# Redesigning a minibinder for a Piroplasmida autophagy-related protein

The target was an autophagy-related protein from Piroplasmida.

Target sequence: MVVNLDEELDDILAERKNEVSRLRSKFRNRIPVICIPSHNNPFKIERSKFLVPVNMMYGEFKYLLQKHLNCQLMDDPHYYGKNSTVYLYVNNKIPKMSTLLGDLFRKHKSEDGILYMVYSSENTLG

Starting binder: GEEIIVESDGDNYIVRLYDEDDKELASEKVSKKDKIAALTVDNYVVFIFIEKIKKGKYPVWKLNL

Co-folded model of the target and the binder:
């Protein structure tokens, strides 16, 4: 039923907006970031939702995300012995290392109030 | 906003995160060699920059290296 699908999508968006509103009221100087894998990515970051300070630089976040992934990969027998450099995209581009996350959020946040980033194990999105 | 308390525990810090009503949202033990703590609140990872313990409360700082 096409009508029911539209209603469900509207409900999902509203729930995400409510979640974001609650988070932002608790963490006034942070923004929500969700990192999603590129379609060719062979692995998933287990905890890929973050609350980051508005004044954190993109490069600092990328470094932390890389450390977060490395710890995960060392503990997973499926990926034993593998290290994978993370390439992290915002709006299909790799931002400069000194770009503030607050600026990326203001320019590129989605309708639901979240800044989405795409991560890849390759230096291309495809 | 949020309130952050960092306590020393041997070779580690114990980092505690509180809301405005002094309710603890999360806590984590981190090595004193680390400059950043990662806590989880409502399935979101909250990164906290650890400054010198002398100050004890607030804030989340940008990492200066």
């Amino acid at each position: 039923m096409v009508v029911n699908l539209d209603e469900e999508l509207d409900d999902i968006l509203a729930e995400r907006k409510n979640e974001v509103s609650r988070l932002r009221s608790k963490f006034r100087n942070r923004i929500p970031v969700i990192c999603i894998p590129s379609h060719n990515n062979p692995f998933k970051i287990e905890r890929s939702k973050f609350l980051v300070p508005v004044n954190m630089m993109y490069g600092e976040f990328k470094y932390l995300l890389q450390k977060h992934l490395n710890c995960q990969l060392m503990d997973d027998p499926h990926y034993y012995g593998k290290n994978s450099t993370v390439y992290l995209y915002v709006n299909n581009k790799i931002p400069k290392m000194s770009t503030l996350l607050g600026d990326l959020f203001r320019k590129h946040k989605s309708e639901d109030g979240i800044l989405y980033m795409v991560y890849s194990s390759e230096n291309t999105l495809g | 906003g949020e309130e952050i308390i960092v306590e020393s525990d041997g070779d580690n810090y114990i980092v505690r995160l509180y809301d405005e009503d002094d309710k603890e949202l999360a806590s984590e033990k981190v090595s004193k060699k680390d400059k950043i703590a990662a806590l989880t609140v409502d399935n979101y990872v909250v990164f906290i920059f650890i400054e010198k313990i002398k100050k004890g409360k607030y804030p989340v700082w940008k990492l200066n290296l």

Every structure and binding outcome described here was predicted by computer, and none was measured.

Trial 1. Engineered into the starting binder, F47L was predicted to tighten binding. The phenylalanine, on the binder's fifth strand, had rested against target F50 and L64. Leucine kept both, reached target V52, M56 and F61, and added a backbone hydrogen bond to target L51. The smaller, more flexible side chain probably fitted this hydrophobic patch better. This design became the parent, the base for further changes.

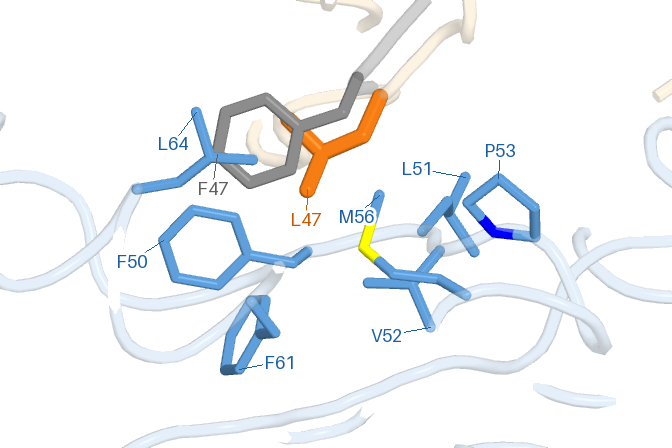
F47L, with the old side chain in gray, the new one in orange, and target residues including F50, M56 and L64 in blue. The close-ups each come from a single predicted structure, whose polar contacts are dashed; only those that persist from model to model count as bonds in the text.

Trial 2. The predicted effect of Y44Q was highly unfavorable for binding. The binder's tyrosine had nestled among target L23, K49, F50 and L51, but with glutamine the binder could not be placed reliably. This suggested that the largely nonpolar pocket needed a broad ring, which a slim polar side chain could not replace.

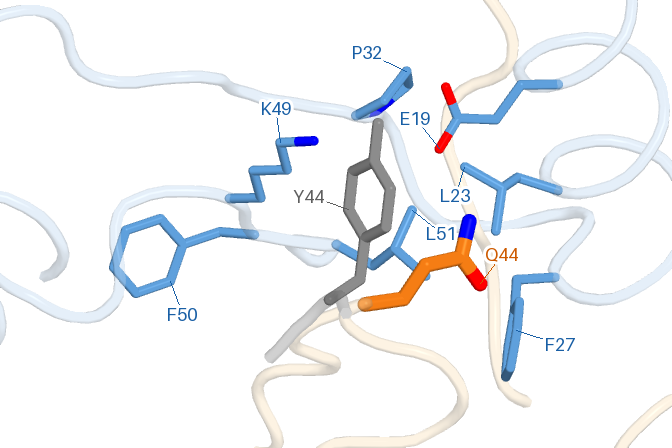
Y44Q overlaid on the parent's pose, near target L23, K49, F50 and L51.

Trial 3. Following L47R+F49G+L65R, the binder was predicted to bind far more weakly. Of leucine's hydrophobic partners, binder R47 kept only target L64, while glycine gave up the contacts with target P53, M56 and E60. Binder R65 merely grazed that area. Putting a charge in a greasy patch and removing a nearby ring could both have hurt.

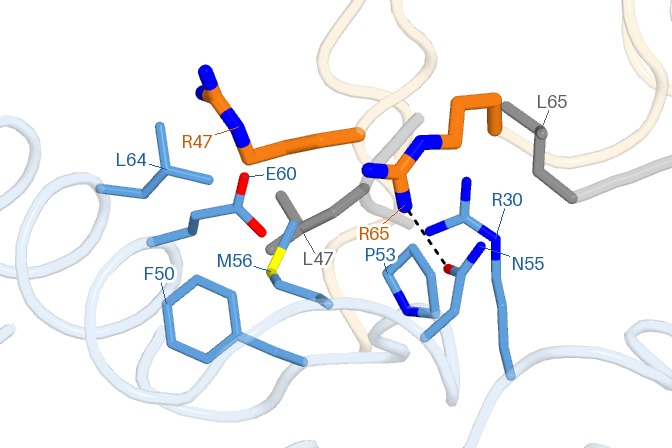
L47R+L65R, with target F50, P53, M56, E60 and L64.

Trial 4. Swapping in E2Y+D34N+V45F+F49V left a much weaker predicted binder, with no dependable pose. In the parent, binder E2 and D34 had formed salt bridges with target R30 and K67, and binder V45 had paired its backbone with target K49 and L51. Lost charges, crowding at the paired strand or the smaller side chain at binder position 49 might each have contributed.

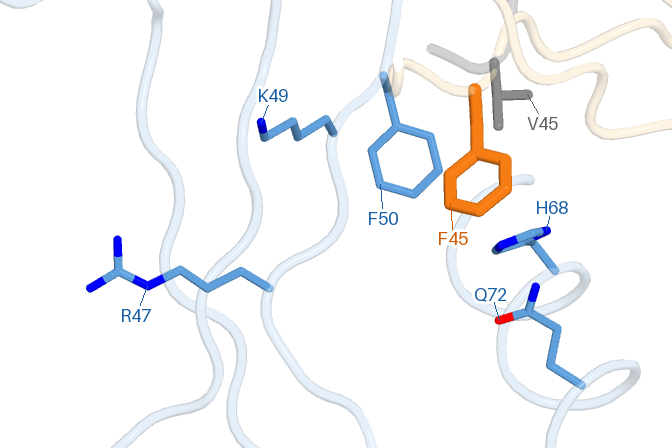
V45F, with target R47, K49 and F50.

Trial 5. Built into the parent, E2L+L25I+D42R+Y44E was predicted to loosen binding severely. No trustworthy arrangement of the complex emerged. The binder again lacked its ring at position 44, a likely cause given trial 2, but it had also lost the acid that paired with target R30, so the blame could not be assigned to one change.

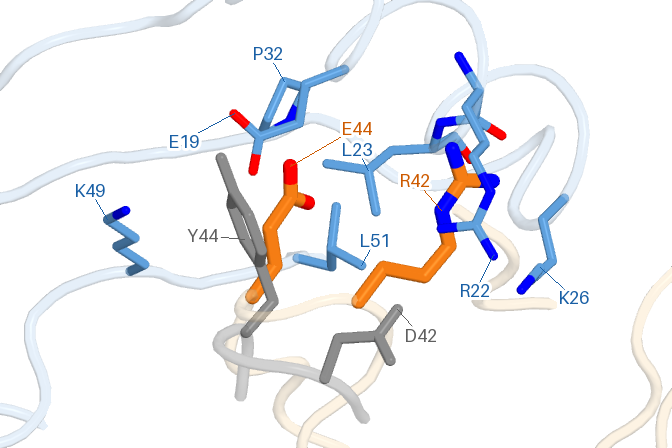
Y44E+D42R overlaid on the parent's pose, near target E19, L23, K26 and L51.

Trial 6. The computed effect of I36T+Y44W+V46I+F49D was favorable for binding. In a shifted pose, tryptophan kept tyrosine's partners, added target P32, I34 and I114, and hydrogen-bonded to target E19. Binder T36 left target L64 for K67 and H68, hydrogen-bonding to the histidine, while binder D49 formed a salt bridge with target K67. Binder I46 had the same neighbors as valine. A fuller pocket and new polar pairings may have shared the credit, and all four changes passed into the new parent.

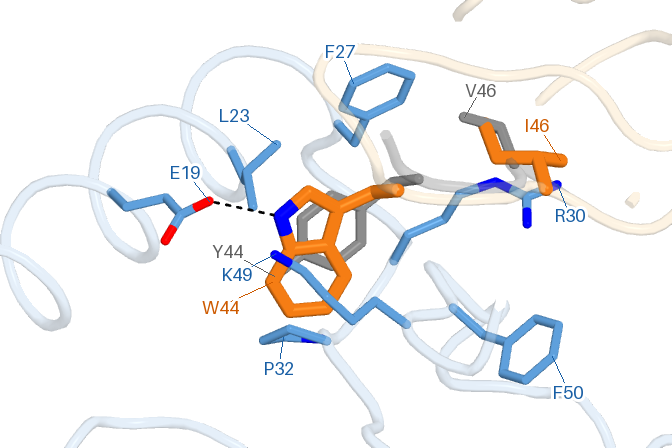
Y44W+V46I, with target E19, L23, F27, R30 and P32.

Trial 7. After E2D+E20L+V41S+D49E, predicted binding was far weaker. The pose moved, and binder positions 20 and 41 lost a salt bridge to target R28 and a contact with target F27, respectively. Binder D2 paired with target K26 instead of R30. Where binder D49 had paired with target K67, the longer glutamate lay near target E60, whose like charge probably repelled it.

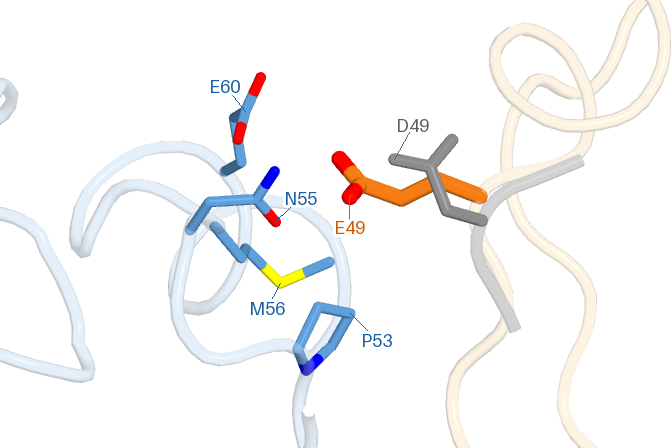
D49E, with the parent overlaid on the new pose, near target P53, M56 and E60.

Trial 8. Swapping in T40V+N43D+P59G produced a stronger predicted binder. Binder V40 traded threonine's hydrogen bond to target R47 for a packing contact, and binder D43 formed a salt bridge with the same residue. That combination plausibly suited arginine, which has a nonpolar stem and a charged tip. Binder G59 made no lasting contact, although its neighbor Y58 gained one with target P53. This design became the parent.

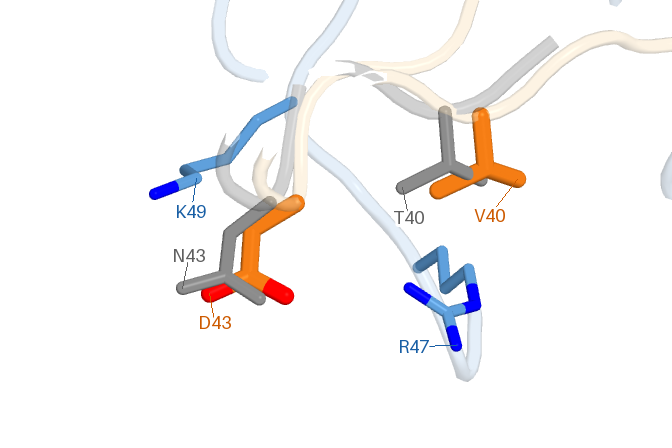
N43D+T40V, with target R47 and K49.

Trial 9. Introduced into the parent, E3R was predicted to leave binding about the same. Neither side chain at this spot on the binder's first strand engaged the target consistently, which probably explained why reversing the charge mattered so little. The change was not kept.

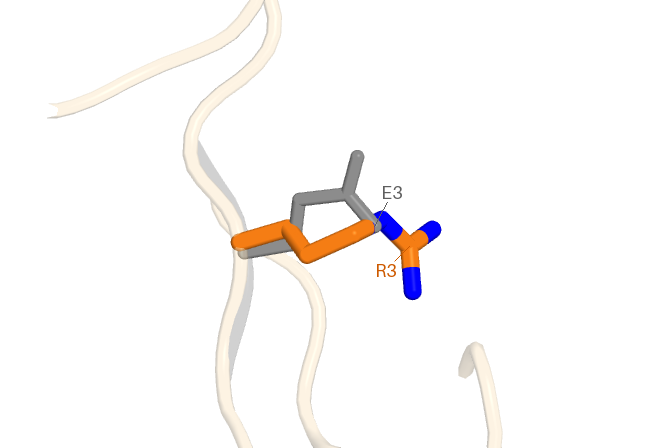
E3R, with no target residue near enough to be drawn.

Trial 10. The modelled effect of L17V+L47V+K57E was unfavorable for binding. Binder V17 still touched target F27, but the pose shifted and binder V47 exchanged target F50 and H68 for V52, P53 and M56. Reversing the charge at binder position 57 removed a salt bridge to target E60. Either that loss or valine's shorter reach could have mattered.

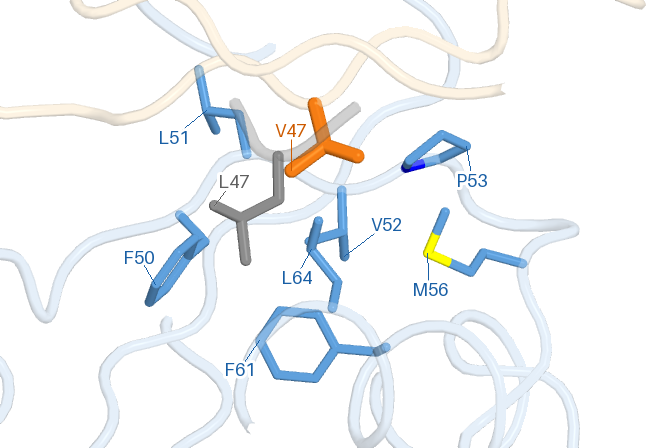
L47V, with target F50, V52, P53, M56 and L64.

Trial 11. Following L47I, the binder was expected to bind more weakly. Isoleucine kept target F50 and gained V52, P53 and M56, but lost target L64 and H68. Elsewhere, binder D43 lost its salt bridge and binder Y58 its hydrogen bond to target E60. Since the two side chains are the same size, shape was the likely issue: isoleucine branches closer to the backbone than leucine does.

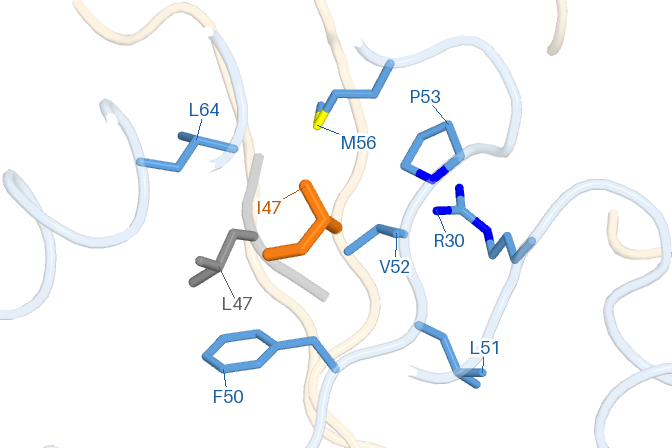
L47I, with target F50, V52, P53, M56 and L64.

Trial 12. Substituting L47H+I48F+G59N+N64E gave a far weaker predicted binder. In an altered pose, histidine stayed against target L64 but lost F50 and H68, perhaps because it was too polar for the site. Binder F48 and E64 only brushed target R30, and binder Y58 came away from target P53 and N55.

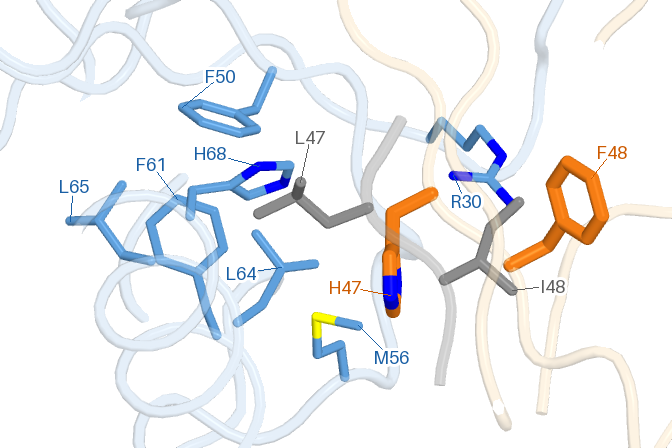
L47H+I48F, with target R30, F50, L64 and H68.

Trial 13. Engineered into the parent, L25V+D42G+I48H loosened predicted binding. Binder V25 kept target F27 but no longer reached K26, while binder positions 42 and 48 stayed at the fringe of the interface. The salt bridge from binder D43 to target R47 disappeared, possibly because the adjacent glycine made the loop more flexible. New contacts from binder D19 and E20 apparently did not compensate.

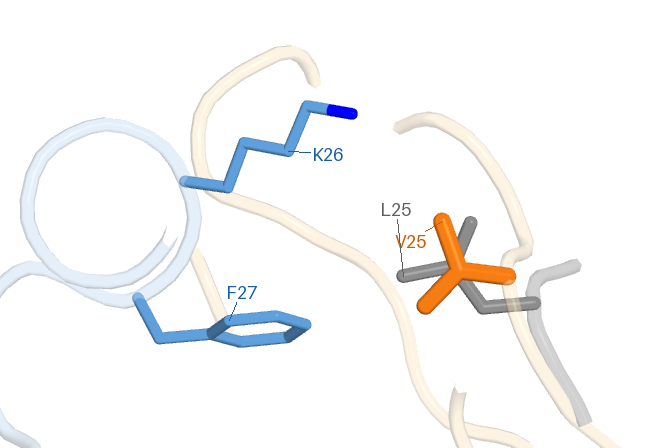
L25V, with target K26 and F27.

Trial 14. The predicted effect of I46V was roughly neutral for binding. Valine held on to target L51 and let go of R30, whose salt bridge passed from binder E2 to binder E3. Either branched hydrophobic residue seemed adequate here, hinting that V46I had not driven the gain in trial 6. The parent kept isoleucine.

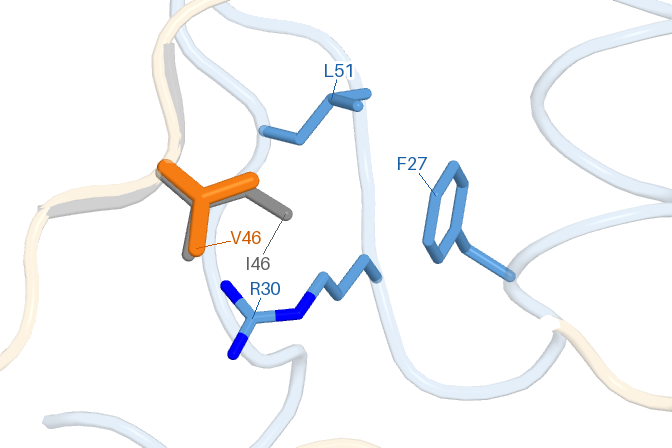
I46V, with target F27, R30 and L51.

Trial 15. Following L17R+D43L+I46K+D49S, modelled binding was far weaker, and the binder had no convincing position on the target. Binder L17 had leaned on target F27, and binder I46 on target R30 and L51. Positive charges probably suited neither site, both being partly greasy and near that arginine. D43L also removed the acid that had paired with target R47.

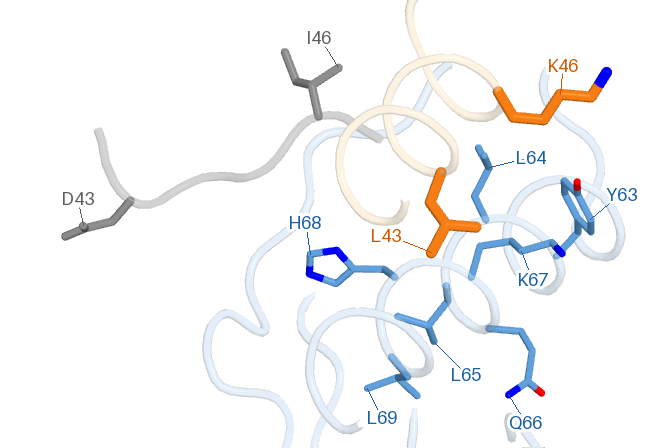
I46K+D43L overlaid on the parent's pose, with target Y63, L64, K67 and H68.

Trial 16. Swapping in V45I+I46Y+L47Q left a much weaker predicted binder. Binder I45 preserved the strand pairing, and binder Y46 even added a contact with target F27 and a hydrogen bond to target R30. Binder Q47 gained backbone hydrogen bonds but lost target F50 and H68. Replacing leucine with a polar residue was a plausible cause, though it was not tested alone.

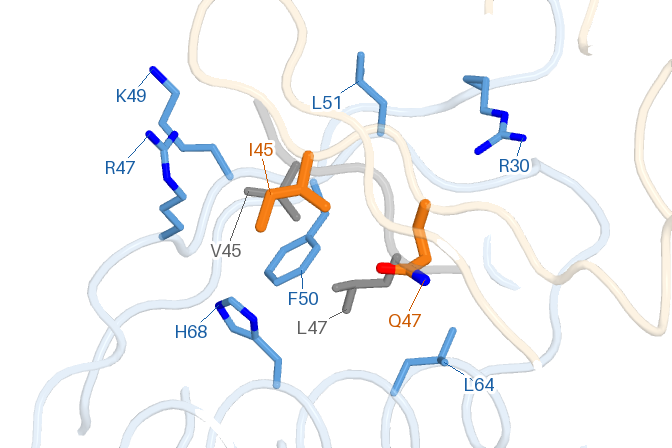
V45I+L47Q, with target R47, K49, F50, L51 and L64.

Trial 17. Built into the parent, W44F+L47F+I50V+Y58P was predicted to weaken binding sharply. The pose shifted, and binder F44 fell short of target I34, while binder F47 kept leucine's partners and V50 stayed off the interface. Proline lost everything binder Y58 had provided: contacts with target P53, N55, M56 and E60, including a hydrogen bond to the glutamate. That loss and the smaller ring at binder position 44 probably both counted.

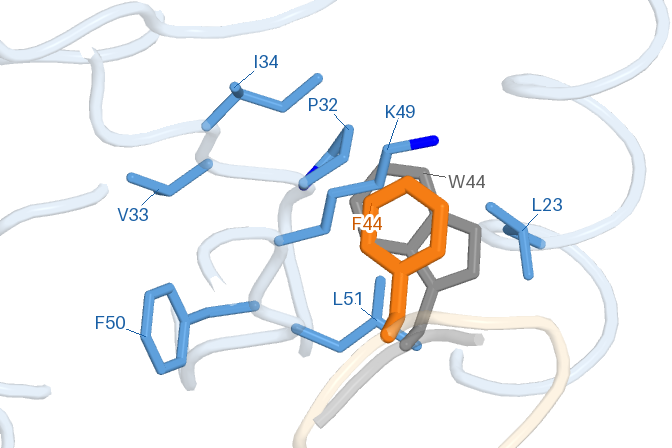
W44F, with target L23, P32, I34, F50 and L51.

Trial 18. The computed effect of E2D+L25D+I46R+L47F was strongly unfavorable for binding. Binder R46 put a positive charge beside target R30, while the shorter binder D2 lacked glutamate's salt bridge to that residue. Binder D25 lost target K26 and F27. Binder F47 added target F61 and L65, but any benefit seemed outweighed by repulsion and lost packing elsewhere.

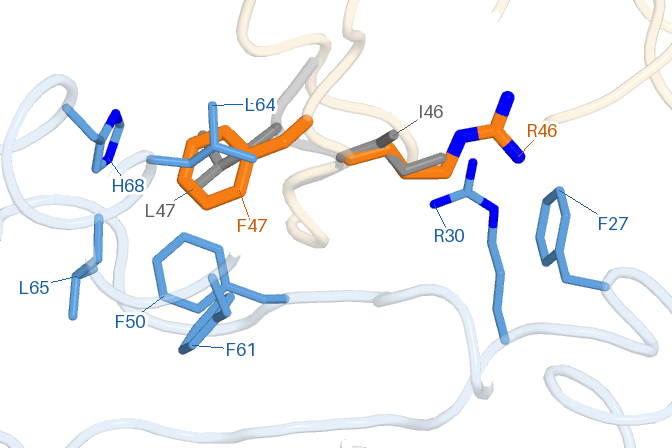
L47F+I46R, with target F27, R30, F50, F61 and L64.

Trial 19. Following D21N+V40I+K52M, the binder was predicted to bind about as strongly as before. Methionine, on the binder's helix, exchanged lysine's salt bridge with target E60 for packing against target E60, Y63 and L64, apparently an even trade. Binder I40 still lay against target R47, and binder N21 made no lasting contact. The parent was retained.

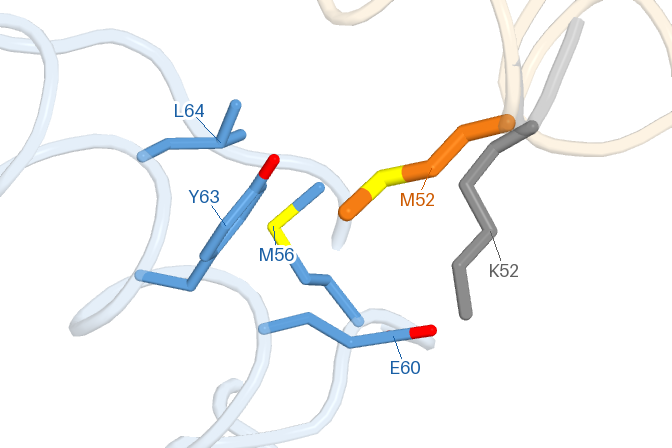
K52M, with target M56, E60, Y63 and L64.

The best design overall came from trial 8 and carried I36T+T40V+N43D+Y44W+V46I+F47L+F49D+P59G. It was predicted to bind far better than the starting binder, with a confidently modelled interface.

Final binder: GEEIIVESDGDNYIVRLYDEDDKELASEKVSKKDKTAALVVDDWVILIDIEKIKKGKYGVWKLNL

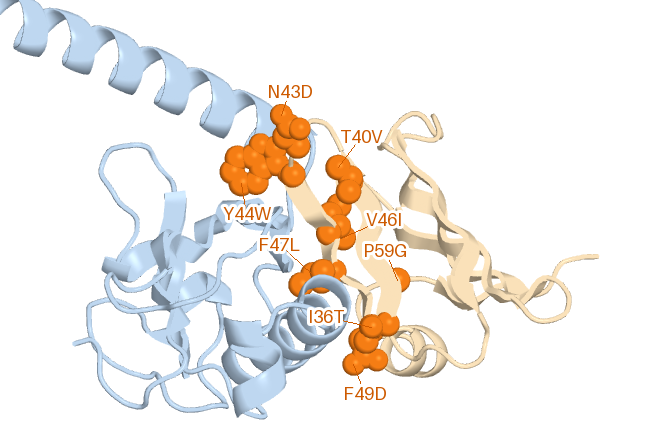
The whole final complex, with the target in pale blue, the binder in pale orange and side chains that differ from the start as orange spheres.

The predictions favored a binder whose fifth strand paired with the backbone of target K49 and L51 through binder V45, with a hydrophobic anchor on either side. Binder position 44 called for a large aromatic residue in the pocket lined by target L23, P32, I34 and L51; the best design used tryptophan, though it arrived with other changes. At binder position 47, facing target F50 and L64, leucine beat both phenylalanine and isoleucine in single changes. Binder position 46 accepted isoleucine or valine.

Around that core, the favored design set binder L17 and L25 against target F27, and binder Y58 across target P53, M56 and E60. It also complemented the target's charges, with binder E2 and D43 meeting target R30 and R47, and binder K52 and K57 meeting target E60, although methionine appeared tolerable at 52. Support for these outer positions came from combined changes and was less certain. The predictions argued against losing the ring at binder position 44, putting polar or charged residues at binder position 47, and placing like charges beside target R30 or E60.